The binder, a nanobody, covers a surface of Stage 0 sporulation protein A from Bacillota where helices and loops present a mixture of aromatic and acidic side chains. All structures and outcomes here are computed, and none has been tested in the laboratory.

Target sequence: MEMTLDKRISQMLHEYEMKPSIRGYRYLREAIKLVYENEGYLNAITKELYPTIAEKYETEWSRVERAIRYAIQSAWFHNPFSPSRPTNSEFIAMAAEDLRWKSQGIA

Starting nanobody: EVQLVESGGGLVQPGGSLRLSCAASGFTFRDYWMHWVRQAPGKGLEWIGRISPRGRTSYAPSLKSLVTISRDNSKNTLYLQMNSLRAEDTATYYCVRSLHFSLNPKNLHWGQGTTVTVSS

Backbone model:
Amino acid sequence: MEMTLDKRISQMLHEYEMKPSIRGYRYLREAIKLVYENEGYLNAITKELYPTIAEKYETEWSRVERAIRYAIQSAWFHNPFSPSRPTNSEFIAMAAEDLRWKSQGIA
Amino acid sequence: EVQLVESGGGLVQPGGSLRLSCAASGFTFRDYWMHWVRQAPGKGLEWIGRISPRGRTSYAPSLKSLVTISRDNSKNTLYLQMNSLRAEDTATYYCVRSLHFSLNPKNLHWGQGTTVTVSS
Repeated sequence: MEMTLDKRISQMLHEYEMKPSIRGYRYLREAIKLVYENEGYLNAITKELYPTIAEKYETEWSRVERAIRYAIQSAWFHNPFSPSRPTNSEFIAMAAEDLRWKSQGIA
Repeated sequence: EVQLVESGGGLVQPGGSLRLSCAASGFTFRDYWMHWVRQAPGKGLEWIGRISPRGRTSYAPSLKSLVTISRDNSKNTLYLQMNSLRAEDTATYYCVRSLHFSLNPKNLHWGQGTTVTVSS
């Protein structure tokens, strides 16, 4: 049995040095999962992605957005030659694409 | 053993063009994010851009119109095309492998670099 999608996402976030205790971690993990399963969410971040997560965790979409931004900011490595921190949508899109590509042996 | 070997550097006149190559071995090239980083003499490192395993690129804003990064996963080779070269583009150019799109130093592998000199 290969790793589940949930385990693969958690492993990826660990590689980004994002601890599960970080505020917004579970929202970010859910966001990556939803976009992995349906890339259409990237065209409707505020209208669909954040509200879907907010409904699941009984909170407001704006709190989801801020918590995800906090999680990304907390884990982003800064150095003199690094590009600036990505937006929420950029991070989520790149993470989901990475999962799809690296799963070519798992599909 | 992971190896990244840059080539194609040299002397070029202002306004000219140059294509750098980076031959990769010792790892599954198609699975890794790749970057180009340069260092001008006596200066700090400067990120040029990156390319995802599938070929999606991103560039430093100041260089976006002047450079193109590409890869050929069948040849395990990364490329940097530079156009309209200026004296300030004189630098050592490094090929860098990362695990993901973030440049966390503990996950980076660096090539030896190739030197580009832009001089009239």

Numbering runs sequentially along each chain, without an antibody scheme. Each trial alters the baseline, meaning the best design so far.

## Trial 1: P105G

What does P105G do in the binder's third binding loop, CDR3?

Prediction: The modelled interface deteriorates sharply. Pro105 rests against target Phe77, whereas the glycine variant cannot be placed reliably. Losing the ring probably costs both contact surface and loop rigidity.

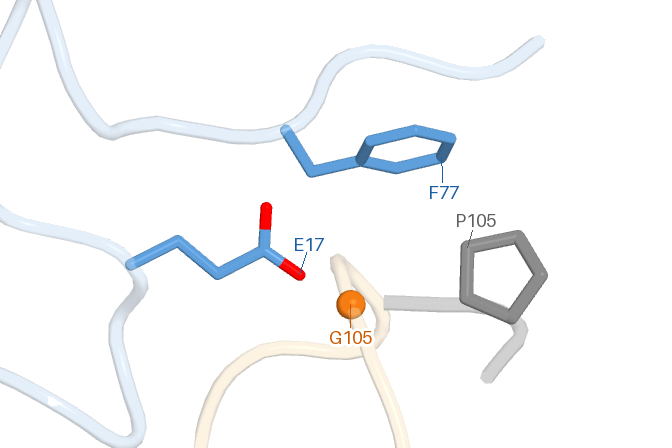
P105G overlaid on the earlier pose, with the old side chain gray, the new residue orange, and target Glu17 and Phe77 blue. Each close-up shows one of several predicted models, with close polar atoms joined by dashes; the text counts only contacts that most of the models share.

## Trial 2: D31Y

How does D31Y fare in CDR1?

Prediction: Computed affinity decreases. Asp31 only grazes target Trp101 and Lys102, and the tyrosine variant has no dependable pose, so the contacts leave the loss unexplained.

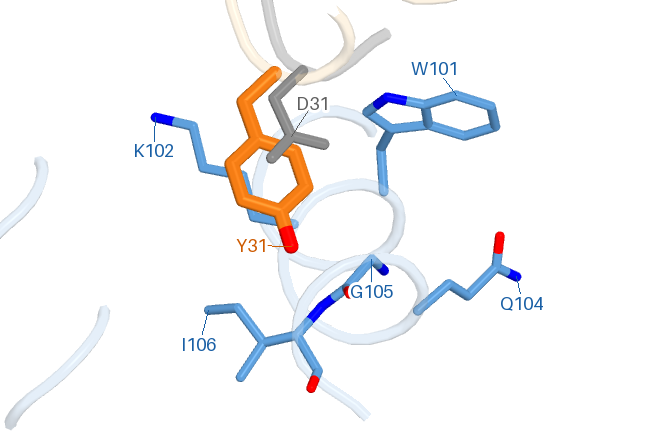
D31Y beside target Trp101, Lys102 and Gln104.

## Trial 3: R30P

What follows from R30P, also in CDR1?

Prediction: The modelled interface deteriorates. Proline keeps the backbone hydrogen bond to target Trp101 but loses arginine's packing against it. That loss seems to outweigh a new hydrogen bond from binder Ser52 to target Glu97.

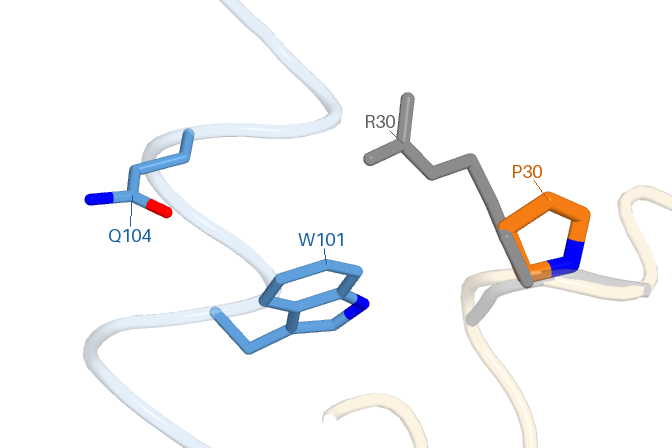
R30P with target Trp101 and Gln104.

## Trial 4: S102K

What happens with S102K in CDR3?

Prediction: Expected affinity decreases greatly. The small serine lies against target Trp76, and no reliable pose emerges with lysine. A long, charged side chain may be hard to accommodate here.

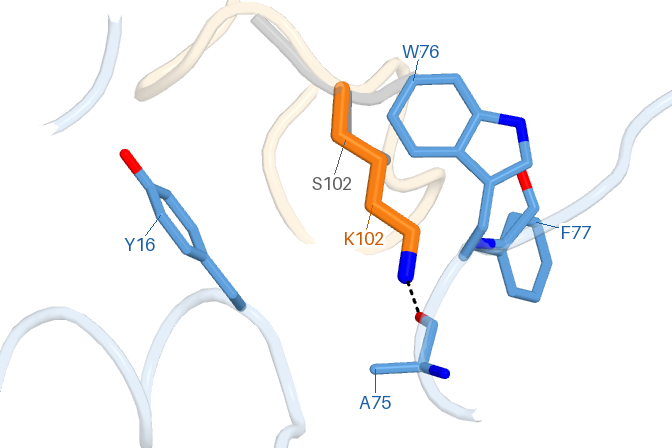
S102K near target Tyr16, Trp76 and Phe77.

## Trial 5: H100N

How does CDR3 respond to H100N?

Prediction: The modelled interface improves, and H100N enters the baseline. Asparagine touches target Tyr16, as histidine does. Elsewhere, binder Phe101 gains contact with target Pro86, binder Ser102 meets Tyr16, and binder Ser52 hydrogen-bonds to target Glu97. The smaller residue may let the loop settle more closely.

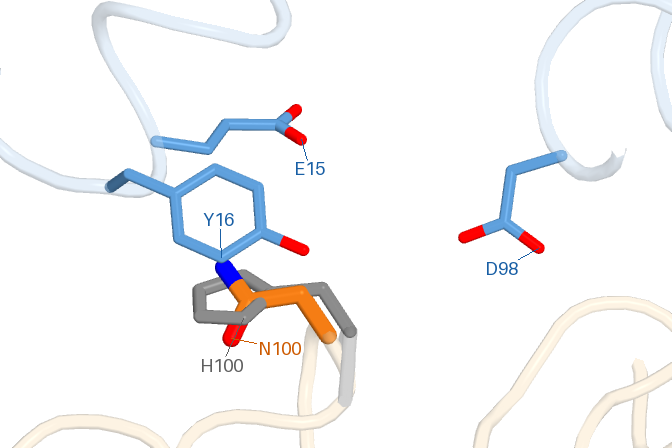
H100N with target Glu15, Tyr16 and Asp98.

## Trial 6: S102K

What does S102K do with binder Asn100 in place?

Prediction: Computed affinity decreases. Lysine retains serine's contacts with target Tyr16 and Trp76, adding a salt bridge to Glu17 and hydrogen bonds to the Tyr16 and Ala75 backbones. However, binder Leu103 loses its backbone hydrogen bond to target Asn79, and binder Pro105 leaves target Phe77. Fitting lysine apparently disturbs the rest of the loop.

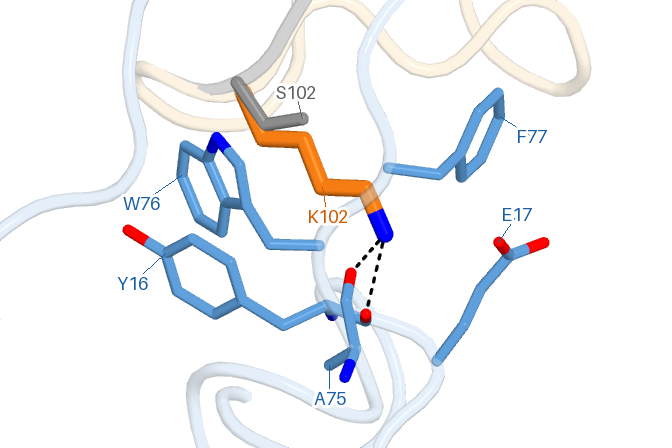
S102K among target Tyr16, Glu17, Ala75 and Trp76.

## Trial 7: W33Y

What comes of exchanging CDR1 aromatics through W33Y?

Prediction: Modelled affinity increases, and W33Y is carried forward. Both residues pack against target Met94 and Asp98 and hydrogen-bond to Asp98. The smaller ring may fit more comfortably, though the contacts themselves show no difference.

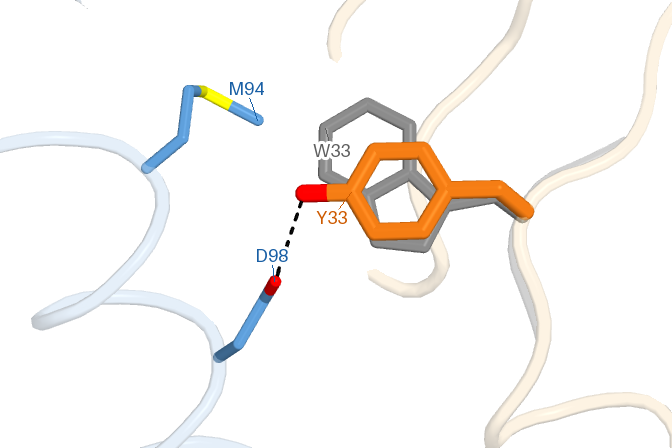
W33Y against target Met94 and Asp98.

## Trial 8: R54Y and N100F

What if R54Y in CDR2 accompanies N100F in CDR3?

Prediction: The modelled interface deteriorates markedly. Tyr54 keeps arginine's contacts with target Glu97 and Trp101 and adds a hydrogen bond to Glu97. Phe100 still touches target Tyr16 and reaches Phe91, Met94, Ala95 and Asp98, but lacks the hydrogen bond that Asn100 makes in this baseline to the target's Glu15 backbone.

Binder Tyr33 also loses its hold on Asp98, and binder Arg56 its contact with Met94. Phenylalanine may crowd its neighbours, but neither substitution can be blamed alone.

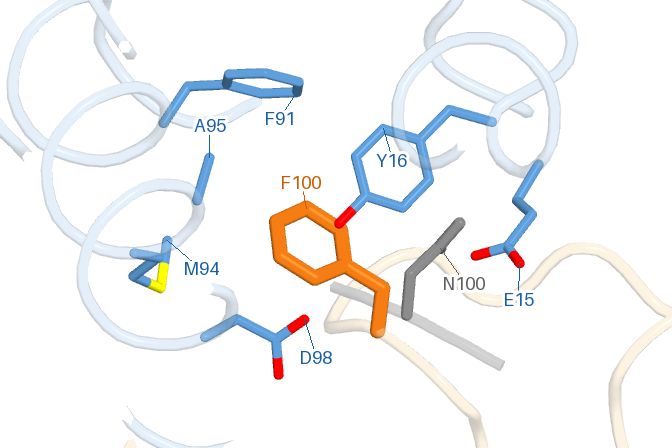
N100F amid target Glu15, Tyr16, Phe91, Met94 and Asp98.

## Trial 9: R54L

What is the effect of R54L?

Prediction: Expected affinity decreases. Leucine lies against target Glu97 and Trp101 just as arginine does, so the contacts offer no clear cause. A purely hydrophobic group may be a poorer neighbour for the glutamate.

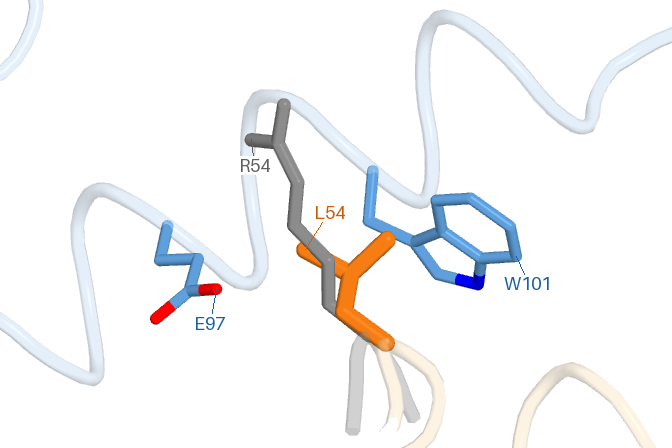
R54L beside target Glu97 and Trp101.

## Trial 10: F101M and N104R

How do F101M and N104R act together in CDR3?

Prediction: The modelled interface improves, and both join the baseline. Met101 preserves the backbone hydrogen bond to target Tyr16 and the contacts with Trp76 and Met94, while trading packing against Tyr16 and Pro86 for Phe91.

Arg104 stays against target Phe77, replaces asparagine's hydrogen bond to Glu17 with a salt bridge, and bonds to the Tyr16 and Ala75 backbones. This trial alone cannot divide the credit.

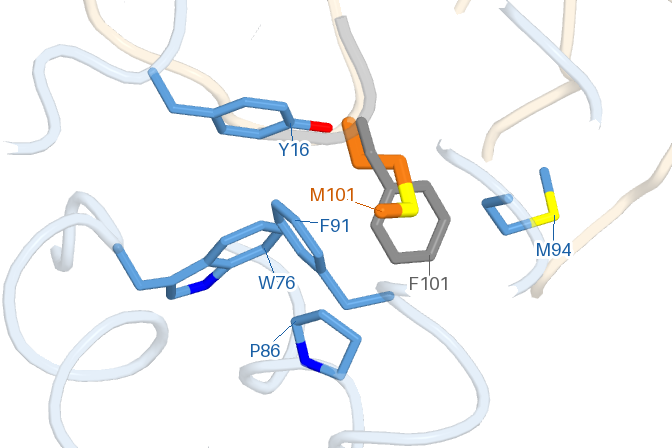
F101M with target Tyr16, Trp76, Pro86, Phe91 and Met94.

## Trial 11: R54N

Where does R54N lead?

Prediction: Computed affinity is about the same, so the baseline keeps Arg54. Asparagine still touches target Trp101 and hydrogen-bonds to Glu97 instead of packing against it. Set beside leucine, this suggests that polarity matters more here than charge.

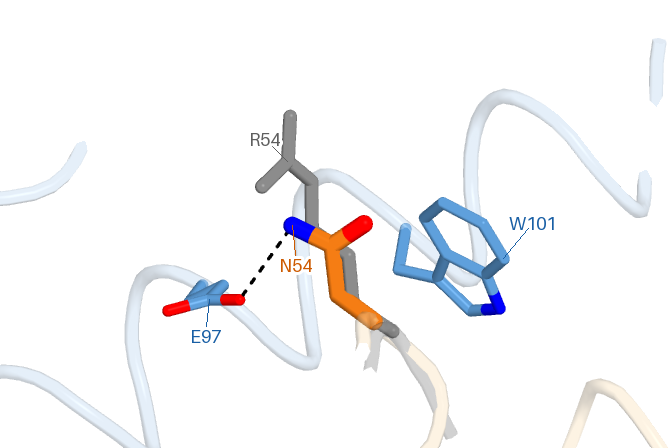
R54N near target Glu97 and Trp101.

## Trial 12: R56Y and R104N

What results from pairing R56Y in CDR2 with R104N?

Prediction: The modelled interface holds roughly steady, and neither is kept. Tyr56 maintains packing against target Met94 and Glu97 without the Glu97 salt bridge. Asn104 gives up arginine's salt bridge and bonds to the target backbone, but hydrogen-bonds to Glu17. Binder Tyr33 loses contact with Met94, while a new hydrogen bond from binder Ser102 to the target's Phe77 backbone may partly compensate.

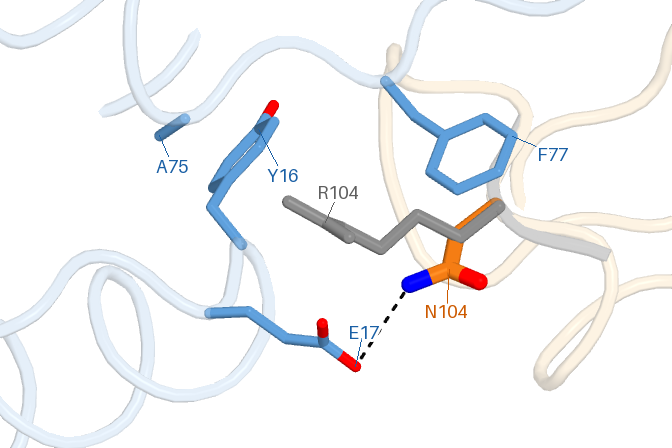
R104N with target Tyr16, Glu17, Ala75 and Phe77.

## Trial 13: R104I

How does the design respond to R104I?

Prediction: Modelled affinity decreases steeply, and the variant's placement is uncertain. Isoleucine's side chain cannot reproduce arginine's bonds to target Glu17 and the Tyr16 and Ala75 backbones, a plausible reason for the drop.

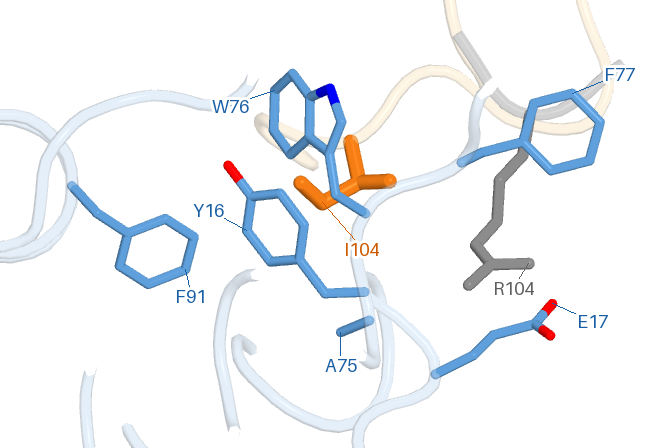
R104I overlaid on the earlier pose, near target Tyr16, Glu17, Ala75 and Phe77.

## Trial 14: K106Q

What does K106Q change in CDR3?

Prediction: Expected affinity is essentially unchanged, and Lys106 stays. Lysine forms a salt bridge with target Glu17, whereas glutamine makes no lasting contact. The bridge may be dispensable because binder Arg104 also pairs with Glu17.

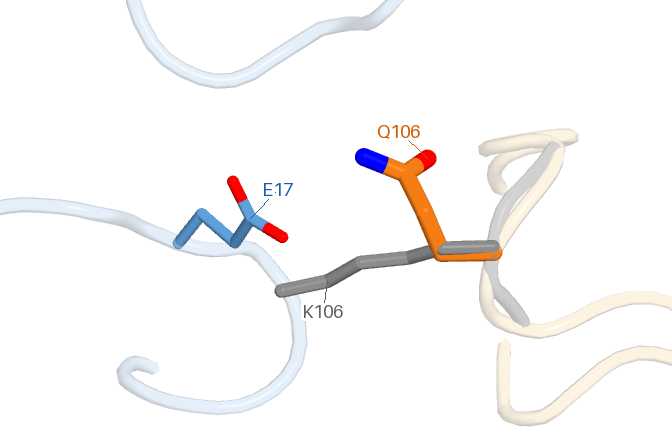
K106Q and target Glu17.

## Trial 15: R104N

What does R104N do by itself?

Prediction: Computed affinity stays about level, and Arg104 remains. Asparagine touches target Phe77 and hydrogen-bonds to Glu17 in place of arginine's wider network, while binder Ser102 gains a bond to the Phe77 backbone. Since this reverses N104R at no evident cost, F101M probably accounts for the gain in trial 10.

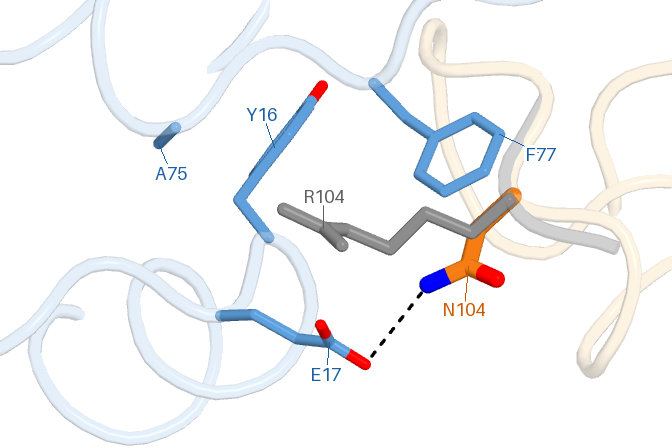
R104N beside target Tyr16, Glu17, Ala75 and Phe77.

## Trial 16: R104V

How does R104V compare with the baseline?

Prediction: The modelled interface deteriorates severely. Valine touches target Glu17 but loses the salt bridge, the hydrogen bonds and the Phe77 contact. As with isoleucine, a branched hydrophobic residue seems ill suited to this polar site.

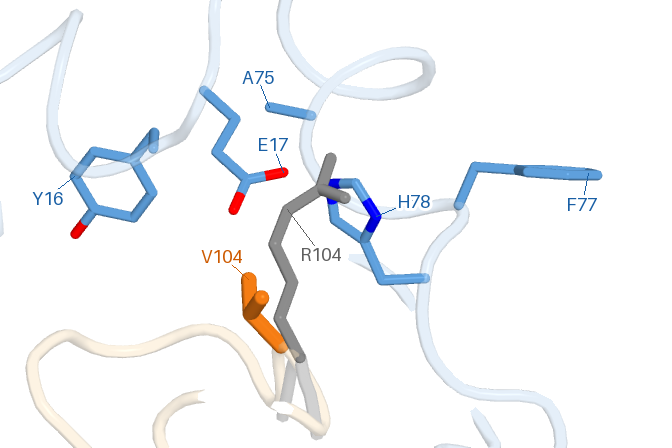
R104V among target Tyr16, Glu17, Ala75 and Phe77.

## Trial 17: N100I

What happens with N100I in CDR3?

Prediction: Expected affinity decreases. Isoleucine packs against target Glu15 and Tyr16 but forfeits asparagine's hydrogen bond to the Glu15 backbone. Binder Asn107 now bonds to that backbone, and binder Asp31 and Arg104 gain packing. These gains apparently fail to offset the losses, which include binder Arg50's salt bridge to target Glu90 and binder Ser102's contact with Tyr16.

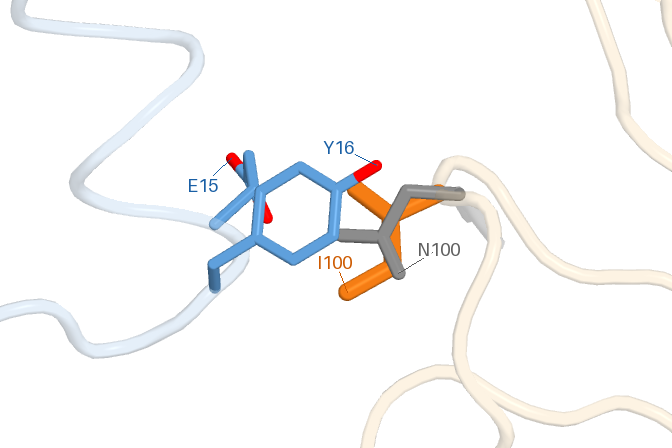
N100I with target Glu15 and Tyr16.

## What this target wants

The best design carries W33Y, H100N, F101M and N104R. Its interface is confidently modelled, and its predicted affinity is far above that of the starting nanobody.

Final nanobody: EVQLVESGGGLVQPGGSLRLSCAASGFTFRDYYMHWVRQAPGKGLEWIGRISPRGRTSYAPSLKSLVTISRDNSKNTLYLQMNSLRAEDTATYYCVRSLNMSLRPKNLHWGQGTTVTVSS

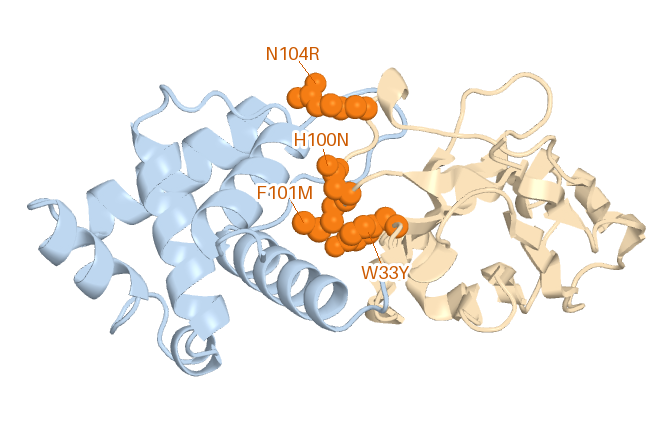
The final complex, with the target pale blue, the binder pale orange and the substituted side chains as orange spheres.

In CDR3, the predictions favor compact, polar Asn100 beside target Glu15 and Tyr16, and flexible, hydrophobic Met101 against target Trp76, Phe91 and Met94. They also favor small Ser102, a hydrogen-bonding arginine or asparagine at 104 facing target Glu17, and Pro105 against target Phe77.

In the other loops, they favor Tyr33 at target Met94 and Asp98, Arg30 along target Trp101, and arginine or asparagine at 54 near target Glu97. Binder positions 56 and 106 appear more tolerant. The binder's hydrophobic Val37, Leu45, Trp47, Leu103 and Trp110 surround target Phe81, although no trial varies them.

The substitutions to avoid, on these predictions, are hydrophobic ones at binder positions 100 and 104, along with R30P, D31Y, R54L, S102K and P105G. Extra contacts at one position appear to be a poor trade when neighbouring residues lose theirs.